# Designing a Binder for a Sphingomonas DUF1579 Protein

## The sequences and the site

The target is a DUF1579 domain-containing protein from Sphingomonas.

Target sequence: MILATALALLSAPADPAHAALDRLAGCWDAPGDVMGKPVATRVRGAWRLGGRYLLLEMHGLDPADPYDAAIVLGDHDKIKLSSWWMDSFGPGQSSAGTGDVQDGAILVDYRYPDTVYANRFAPDGKGWRWTIVERKSDGSEKPFASYRLTPAACGGTNFAF

The binder is a 93-residue miniprotein.

Starting design: MAKEVPVTPEFWLEQLEDGDGRPYTAVRAKLTGDDGRSVTELQRALSDPVSHRVVFAAARRAIDAMRRNGIPMSAATVDAIEDAAFDYYDSLS

Predicted complex (target, then binder):
């Protein structure tokens, strides 16, 4: 069964968005850089609502730089994604996002009137490289955040959200 | 009229009280156009001392308020306001 499952995945997934989200599930150490400052972060992806949505949770580890986010991702139409980003800055700052999966990479844009926060999760070894750029109306991009996700055990106190 | 205006940003910290009388720190962001119109917005701190995220959020609230008030800003002006927010944060250290 394991070899047959691996061979099926190598034969290109029938639902690339669901497969990419399933790869994003699990627990991750996620050191990063946000607006030029190094950050210590944990990330956990878990299927919710009967496996219809992936809940991606971010937890900042430094009490001097607290930040929590709950990011809902739902796959539909083979390659499409819908998303909702909620975080410590409250519901007035929450945002709906849309995107797709390209070659196993997850791309989700959160649109504001004068800018777009373009998110990309690119496969990176057994983990992910997650980047966020601020895309302006003139098409220019400015780095906003980056994280390197590497597998972590889900047990223990380090993943108590 | 969709004429873009130059904008001068200002940032400072305020000590305030919530509805229960508990003290908190906030970042204020004021954006003033060269036509004299201005907005002032507030972002409550999540920590003491305030983080760079809070300063940036205050700037973004003010940018959004300028837009809501019909004061158009170029991408370059928005970038300059964000850069001023980061410079302000660095000055707090």
């Amino acid at each position: 069964m394991i070899l047959a499952t691996a061979l099926a995945l190598l034969s290109a997934p029938a639902d690339p968005a669901h497969a990419a989200l399933d790869r994003l599930a699990g627990c991750w150490d996620a050191p990063g850089d946000v607006m030029g400052k190094p950050v210590a972060t944990r990330v956990r992806g878990a299927w919710r609502l009967g496996g219809r949505y992936l809940l991606l949770e971010m937890h900042g580890l430094d009490p001097a730089d607290p930040y929590d986010a709950a990011i809902v991702l739902g796959d539909h139409d083979k390659i499409k994604l819908s998303s909702w980003w909620m975080d410590s800055f409250g519901p007035g700052q929450s945002s709906a996002g849309t995107g797709d999966v390209q070659d196993g990479a997850i791309l989700v844009d959160y649109r504001y009137p004068d800018t777009v926060y373009a998110n990309r999760f690119a496969p990176d070894g057994k983990g992910w490289r997650w980047t966020i750029v601020e895309r302006k109306s003139d098409g220019s991009e400015k780095p906003f955040a980056s994280y390197r996700l590497t597998p972590a055990a889900c047990g223990g106190t380090n993943f108590a959200f | 009229m969709a004429k873009e205006v130059p904008v001068t940003p200002e940032f400072w910290l305020e000590q305030l009280e919530d509805g229960d009388g508990r003290p908190y720190t906030a970042v204020r962001a004021k954006l003033t156009g060269d036509d004299g119109r201005s907005v002032t917005e507030l972002q409550r701190a999540l920590s003491d001392p305030v983080s760079h995220r809070v300063v940036f959020a205050a700037a973004r609230r003010a940018i959004d308020a300028m837009r809501r008030n019909g004061i158009p800003m170029s991408a370059a002006t928005v970038d300059a306001i964000e850069d001023a927010a980061f410079d302000y944060y660095d000055s707090l250290s």

The site on the target mixes greasy and charged ground. Met35, Tyr67 and Phe144 offer hydrophobic surface on its strands, and Phe89 adds an aromatic ring from a loop. Around them lie acids (Asp65, Asp114, Glu134) and lysines (Lys37, Lys136, Lys142). The binder covers this with two helices, roughly residues 52–67 and 75–90, plus a strand residue, Gln43, and a nearby loop.

Everything here is computed: the structures are models, the binding effects are estimates drawn from them, and no experiment has tested either. Each round tries substitutions on the template, the best design so far, and a variant replaces the template only if it is predicted to bind better.

## Arg53 and the neighbouring loop

The first round pairs substitutions on the two helices. In the template, the binder's Arg53 forms a salt bridge with the target's Asp65 and lies against Met35, Tyr67 and Phe89. Binder Asp83 forms a salt bridge with Lys142. Is binding lost with R53V/D83E?

Prediction: Yes, binding declines by a wide margin, so the template stays. Val53 still touches Met35 and Phe89 but loses Tyr67 and the charge pair, while Glu83 hardly reaches Lys142. The likely reason is the loss of two salt bridges, though the round can't say which matters more.

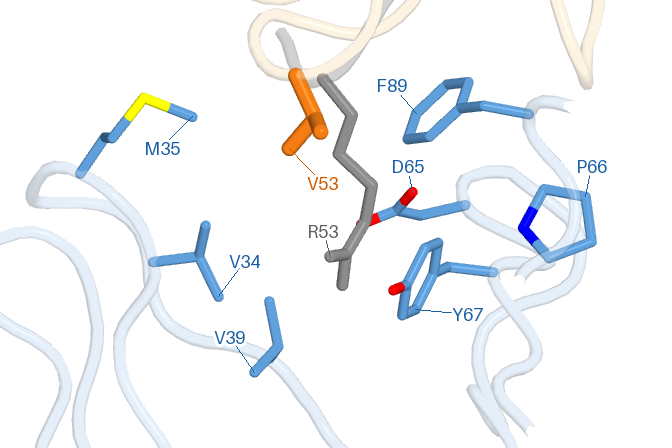
R53V in close-up, with the old side chain in gray, the new one in orange and target residues including Met35, Asp65, Tyr67 and Phe89 in blue. Throughout, dashed lines are the polar contacts of just the one model drawn; only those that persist from model to model count as bonds in the text.

Next come the loop's Leu46, which rests on the target's Phe89, and helix residue Arg61, which sits near Gln93 with little contact. Does the L46G/R61H variant outperform the template at binding?

Prediction: No, it falls far short, and the template is unchanged. His61 gains contact with Phe89 and a hydrogen bond to Gln93, but Gly46 loses its hold on Phe89. Glycine has no side chain to cover that ring, which probably costs more than His61 returns.

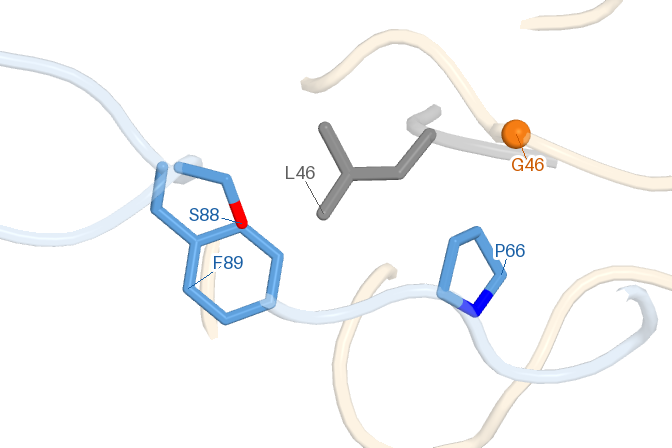
L46G beside the target's Pro66, Ser88 and Phe89.

Three small residues change in the following round. Ser51 scarcely meets the target, Ala57 touches Phe89, and Ala75, on the second helix, touches Lys136 and Asp138. Would S51G/A57N/A75M be expected to raise or lower binding to the target?

Prediction: Lower it, most likely, and clearly so; the template holds. Asn57 keeps Phe89, Met75 keeps Lys136 but gives up Asp138, and Gly51 has no lasting contact. These changes don't readily explain the result.

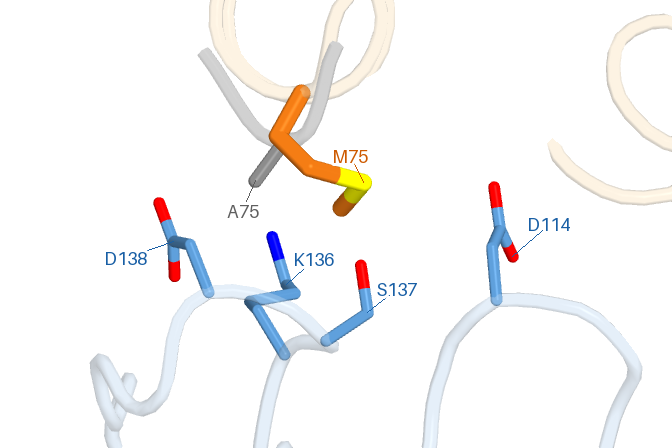
A75M near the target's Asp114, Lys136, Ser137 and Asp138.

## From Phe89 to Asp114

Position 57 returns with a longer side chain, alongside Arg67, which lies at the far end of the first helix and only grazes the target's Pro113. Does the binder bind the target better with A57Q/R67H?

Prediction: Yes, better, and both substitutions enter the template. Gln57 stays on Phe89 and adds a hydrogen bond to Gln93. His67 settles on Pro113 and Asp114, with a hydrogen bond to the latter. The new polar contacts are a plausible cause, but the two substitutions can't be separated.

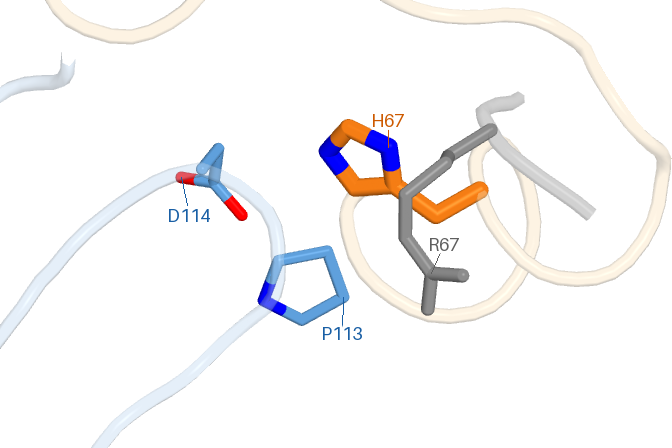
R67H beside the target's Pro113 and Asp114.

Now the strand and loop. Gln43 lies against Phe89, while Ser47 touches Pro66 and its side chain hydrogen-bonds to the backbone of Ala64. Tell me whether Q43F/S47N leaves the binder binding the target better or worse than the template.

Prediction: Worse, by a large margin, so neither is kept. Yet Phe43 keeps Phe89 and adds Gln93, and Asn47 preserves both of Ser47's contacts. His67 does lose its hydrogen bond to Asp114, but the contacts alone hardly account for so large a drop.

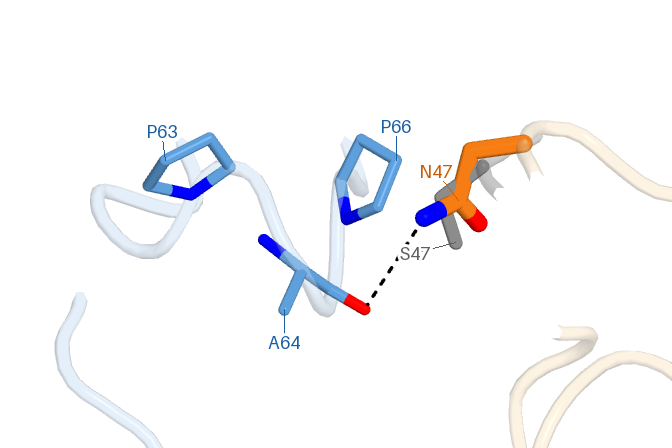
S47N near the target's Pro63, Ala64 and Pro66.

## The strand face and the lysines

Phe56, on the first helix, covers the target's Met35 and Phe144. Asp79, on the second, forms a salt bridge with Lys136 but also sits close to Glu134, another acid. Is binding lost with F56T/D79Q?

Prediction: Yes, it drops sharply, and the template stands. Thr56 keeps Met35 but loses Phe144. Gln79 swaps its salt bridge for a hydrogen bond to Lys142. Threonine is probably too small and too polar to cover this greasy patch as phenylalanine does.

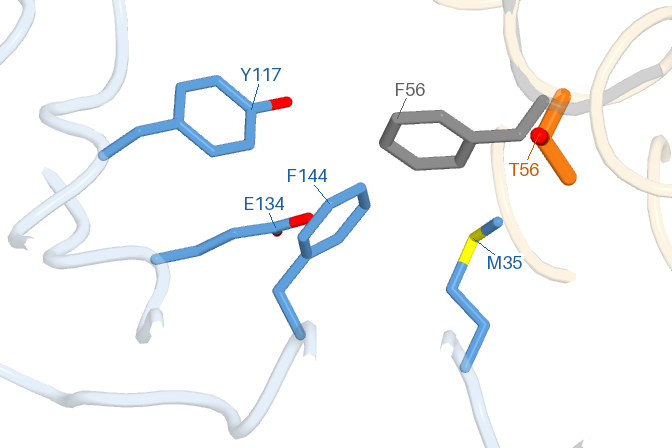
F56T facing the target's Met35, Tyr117, Glu134 and Phe144.

Larger hydrophobic groups follow at three positions: Leu46, on Ser88 and Phe89; Arg53, paired with Asp65 and touching Tyr67; and Asp79, as before. Does the L46F/R53L/D79W variant outperform the template?

Prediction: No, it plainly underperforms, and nothing carries over. Phe46 adds Pro66, and Trp79 spreads over Glu134, Lys136, Glu141 and Lys142. Leu53 touches Val34, Tyr67 and Phe89 but cannot pair with Asp65. That acid, left without its partner, may outweigh the added contact.

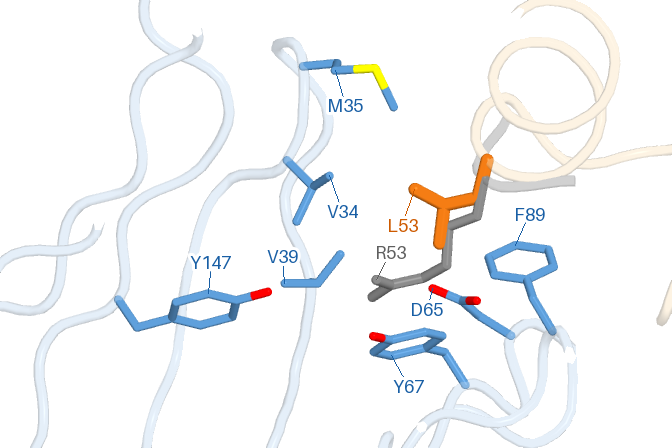
R53L among target residues including Val34, Asp65, Tyr67 and Phe89.

## Along the first helix

Gln43 is tried again, together with Arg60, which forms a salt bridge with the target's Asp114. Relative to the template, would Q43W/R60F be expected to raise or lower binding?

Prediction: Lower it, most likely by a lot, so the template remains. Trp43 still rests on Phe89. Phe60 turns to Gln93 and Tyr112, and His67 also loses its contacts with Asp114. An uncharged ring can't replace arginine's pairing with that acid, which likely contributes.

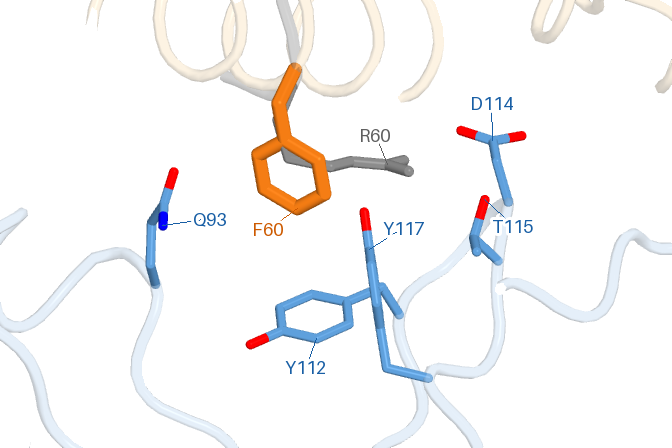
R60F near the target's Gln93, Tyr112, Asp114, Thr115 and Tyr117.

At the start of the helix, His52 touches Met35 and Lys37, and its side chain hydrogen-bonds to the backbone of Val34. Arg53 pairs with Asp65, and Gln57 hydrogen-bonds to Gln93. Does the binder bind the target better with H52P/R53T/Q57F?

Prediction: No, far worse, and the template is kept. Pro52 barely meets Met35 and Lys37, Thr53 moves onto Met35 and Phe89, and Phe57 touches Phe89 and Phe144. All three polar links named above are gone, the likeliest common cause.

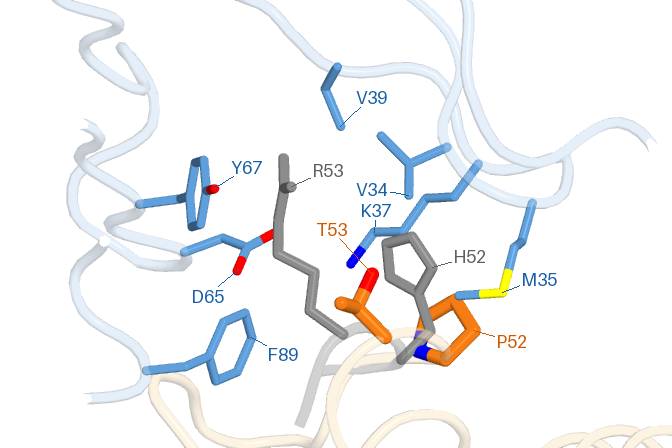
H52P and R53T beside target residues including Val34, Met35, Lys37 and Asp65.

## Positions 56 and 57, and the second helix

Phe56, over Met35 and Phe144, is now changed to a larger aromatic, while Gln57, on Phe89 and Gln93, becomes a lysine. Tell me whether F56W/Q57K leaves the binder binding the target better or worse than the template.

Prediction: Better, and both move into the template. Trp56 keeps its old contacts and adds Tyr117. Lys57 still lies along Phe89 and Gln93, though without the hydrogen bond. The wider aromatic surface may help, but Lys57's share is unknown.

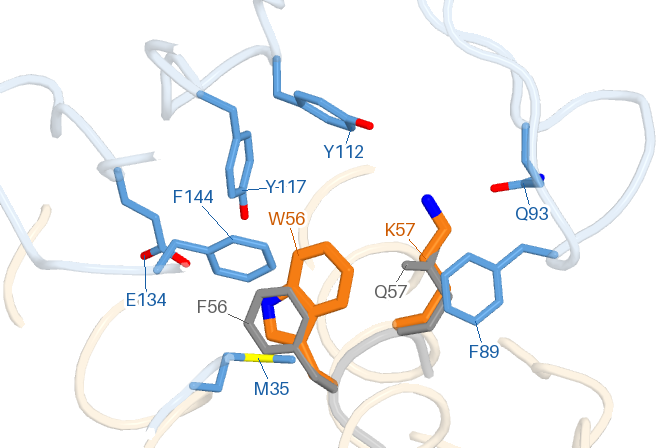
F56W and Q57K near target residues including Met35, Phe89, Gln93 and Phe144.

The next round restores phenylalanine at 56 and changes two residues of the second helix: Asp79, between Lys136 and Glu134, and Phe86, on Met35. Is binding lost with W56F/D79L/F86L?

Prediction: No, it's gained, and all three are carried forward. Phe56 gives up Tyr117, Leu86 keeps Met35, and Leu79 lies on Lys136 and Lys142. Lys57 regains its hydrogen bond to Gln93. One plausible factor is that leucine removes the repulsion between Asp79 and Glu134, though it also ends a salt bridge.

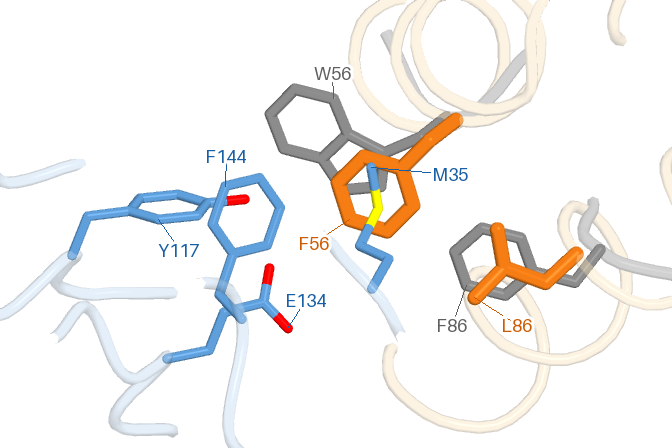
W56F and F86L around the target's Met35, Tyr117, Glu134 and Phe144.

## Glu82 and its surroundings

Glu82 forms salt bridges with Lys136 and Lys142, despite the nearby acids Asp114 and Glu134. It changes along with His52 and Leu79, whose contacts are as described. Does the H52L/L79D/E82R variant outperform the template?

Prediction: No, it falls well behind, and the template stands. Leu52 keeps only Lys37, Asp79 again faces both Lys136 and Glu134, and Arg82 pairs with Glu134 while crowding Lys142. Reversing the charge beside two lysines is a likely part of the cost.

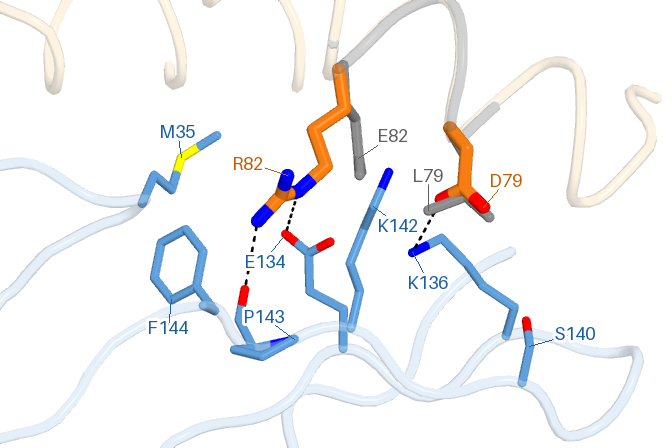
L79D and E82R among target residues including Glu134, Lys136 and Lys142.

A second basic residue is tried at 82, with branched side chains replacing Leu46 and Leu79. Would L46I/L79I/E82K be expected to raise or lower binding?

Prediction: Lower it, most likely, and severely; the template is unchanged. Ile46 trades Ser88 for Tyr67, Ile79 loses Lys142, and Lys82 pairs with Asp114 and Glu134. Those new pairs come at the price of both lysine salt bridges, which may be the greater loss.

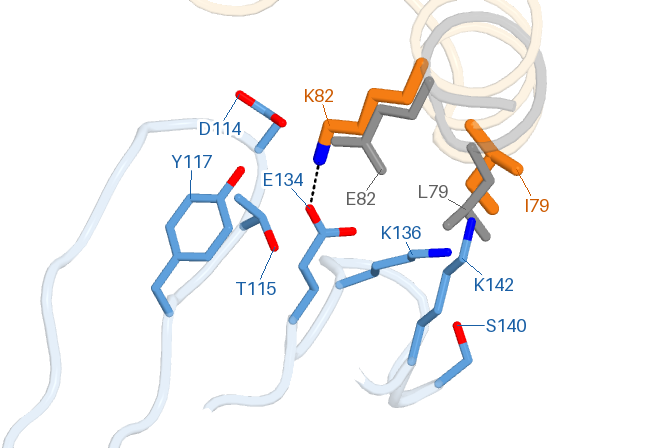
L79I and E82K near target residues including Asp114, Glu134, Lys136 and Lys142.

Arg60 still pairs with Asp114, though it now also lies near Lys136. It changes with Ser51, at the edge of the site, and Leu79. Does the binder bind the target better with S51G/R60Y/L79F?

Prediction: No, much worse, so the template stays. Phe79 keeps both lysines and Gly51 barely meets Ala64, but Tyr60 has only slight contact with Tyr117. Losing the charge pair with Asp114 is the clearest likely cause.

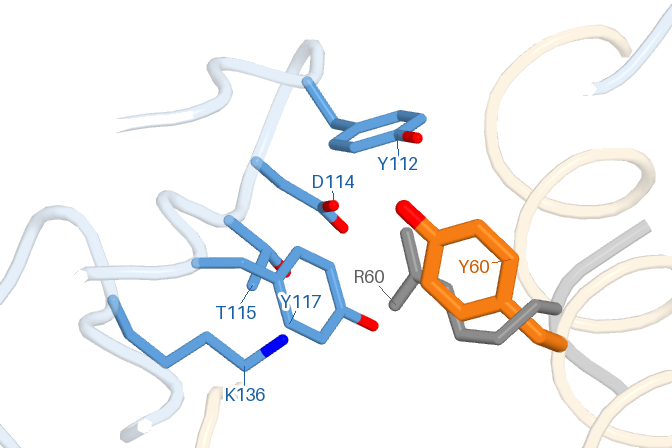
R60Y near the target's Tyr112, Asp114, Thr115, Tyr117 and Lys136.

Lys57, on Phe89 and Gln93, and Glu82, paired with its two lysines, change together next. Tell me whether K57Y/E82I leaves the binder binding the target better or worse than the template.

Prediction: Worse, by a wide margin, and neither is adopted. The model doesn't place this variant reliably on the target, so its new contacts can't be read. Isoleucine cannot form Glu82's salt bridges, which may be part of the problem.

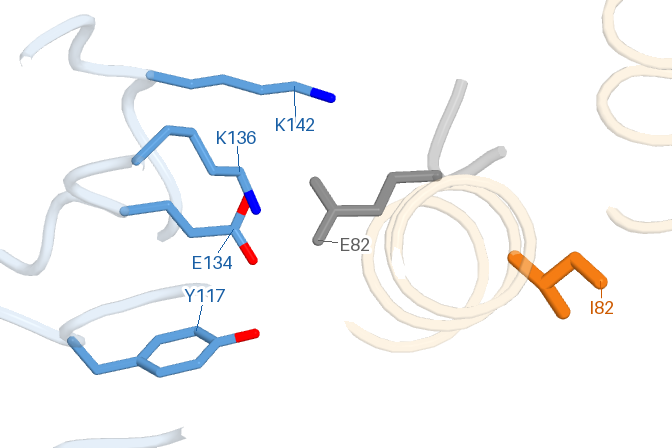
E82I laid onto the earlier design's pose, near the target's Tyr117, Glu134, Lys136 and Lys142.

## What this target wants from a binder

The best design is the template left by W56F/D79L/F86L. It differs from the start by A57K/R67H/D79L/F86L and is predicted to bind far better.

Final design: MAKEVPVTPEFWLEQLEDGDGRPYTAVRAKLTGDDGRSVTELQRALSDPVSHRVVFKAARRAIDAMHRNGIPMSAATVLAIEDAALDYYDSLS

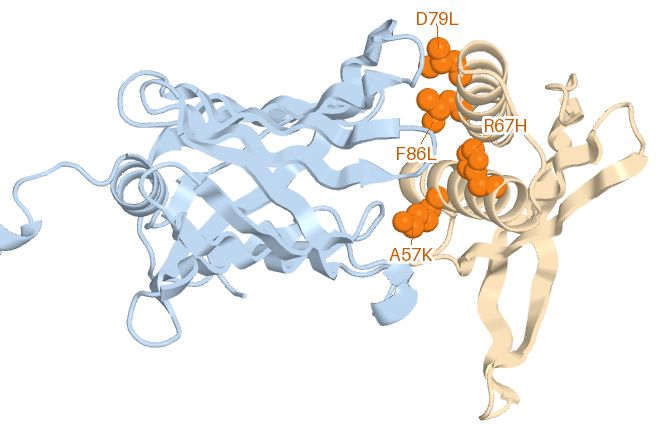
The whole final complex, with the target in pale blue, the binder in pale orange and the side chains that differ from the start as orange spheres.

The predictions favor matching charge first. Arginine at 53 and 60 answers Asp65 and Asp114, and every replacement tried there came in a weaker variant. Glutamate at 82 answers Lys136 and Lys142; arginine, lysine and isoleucine all appeared in much weaker designs. Asp83 pairs with Lys142, and even glutamate looked doubtful there.

Position 56 wants an aromatic to cover Met35 and Phe144; phenylalanine and tryptophan both featured in gains, threonine in a loss. Position 57 favors a long, polar side chain over Phe89 and Gln93, with lysine in the best design and aromatics in weaker ones. Leucine suits 79 and 86, and histidine suits 67, beside Asp114. His52, Leu46, Gln43 and Ser47 are best left alone.

What to avoid is trading a charge pair for greasy bulk, or putting a base at 82. Since every round changed several residues at once, these remain leanings, not proven rules for single positions.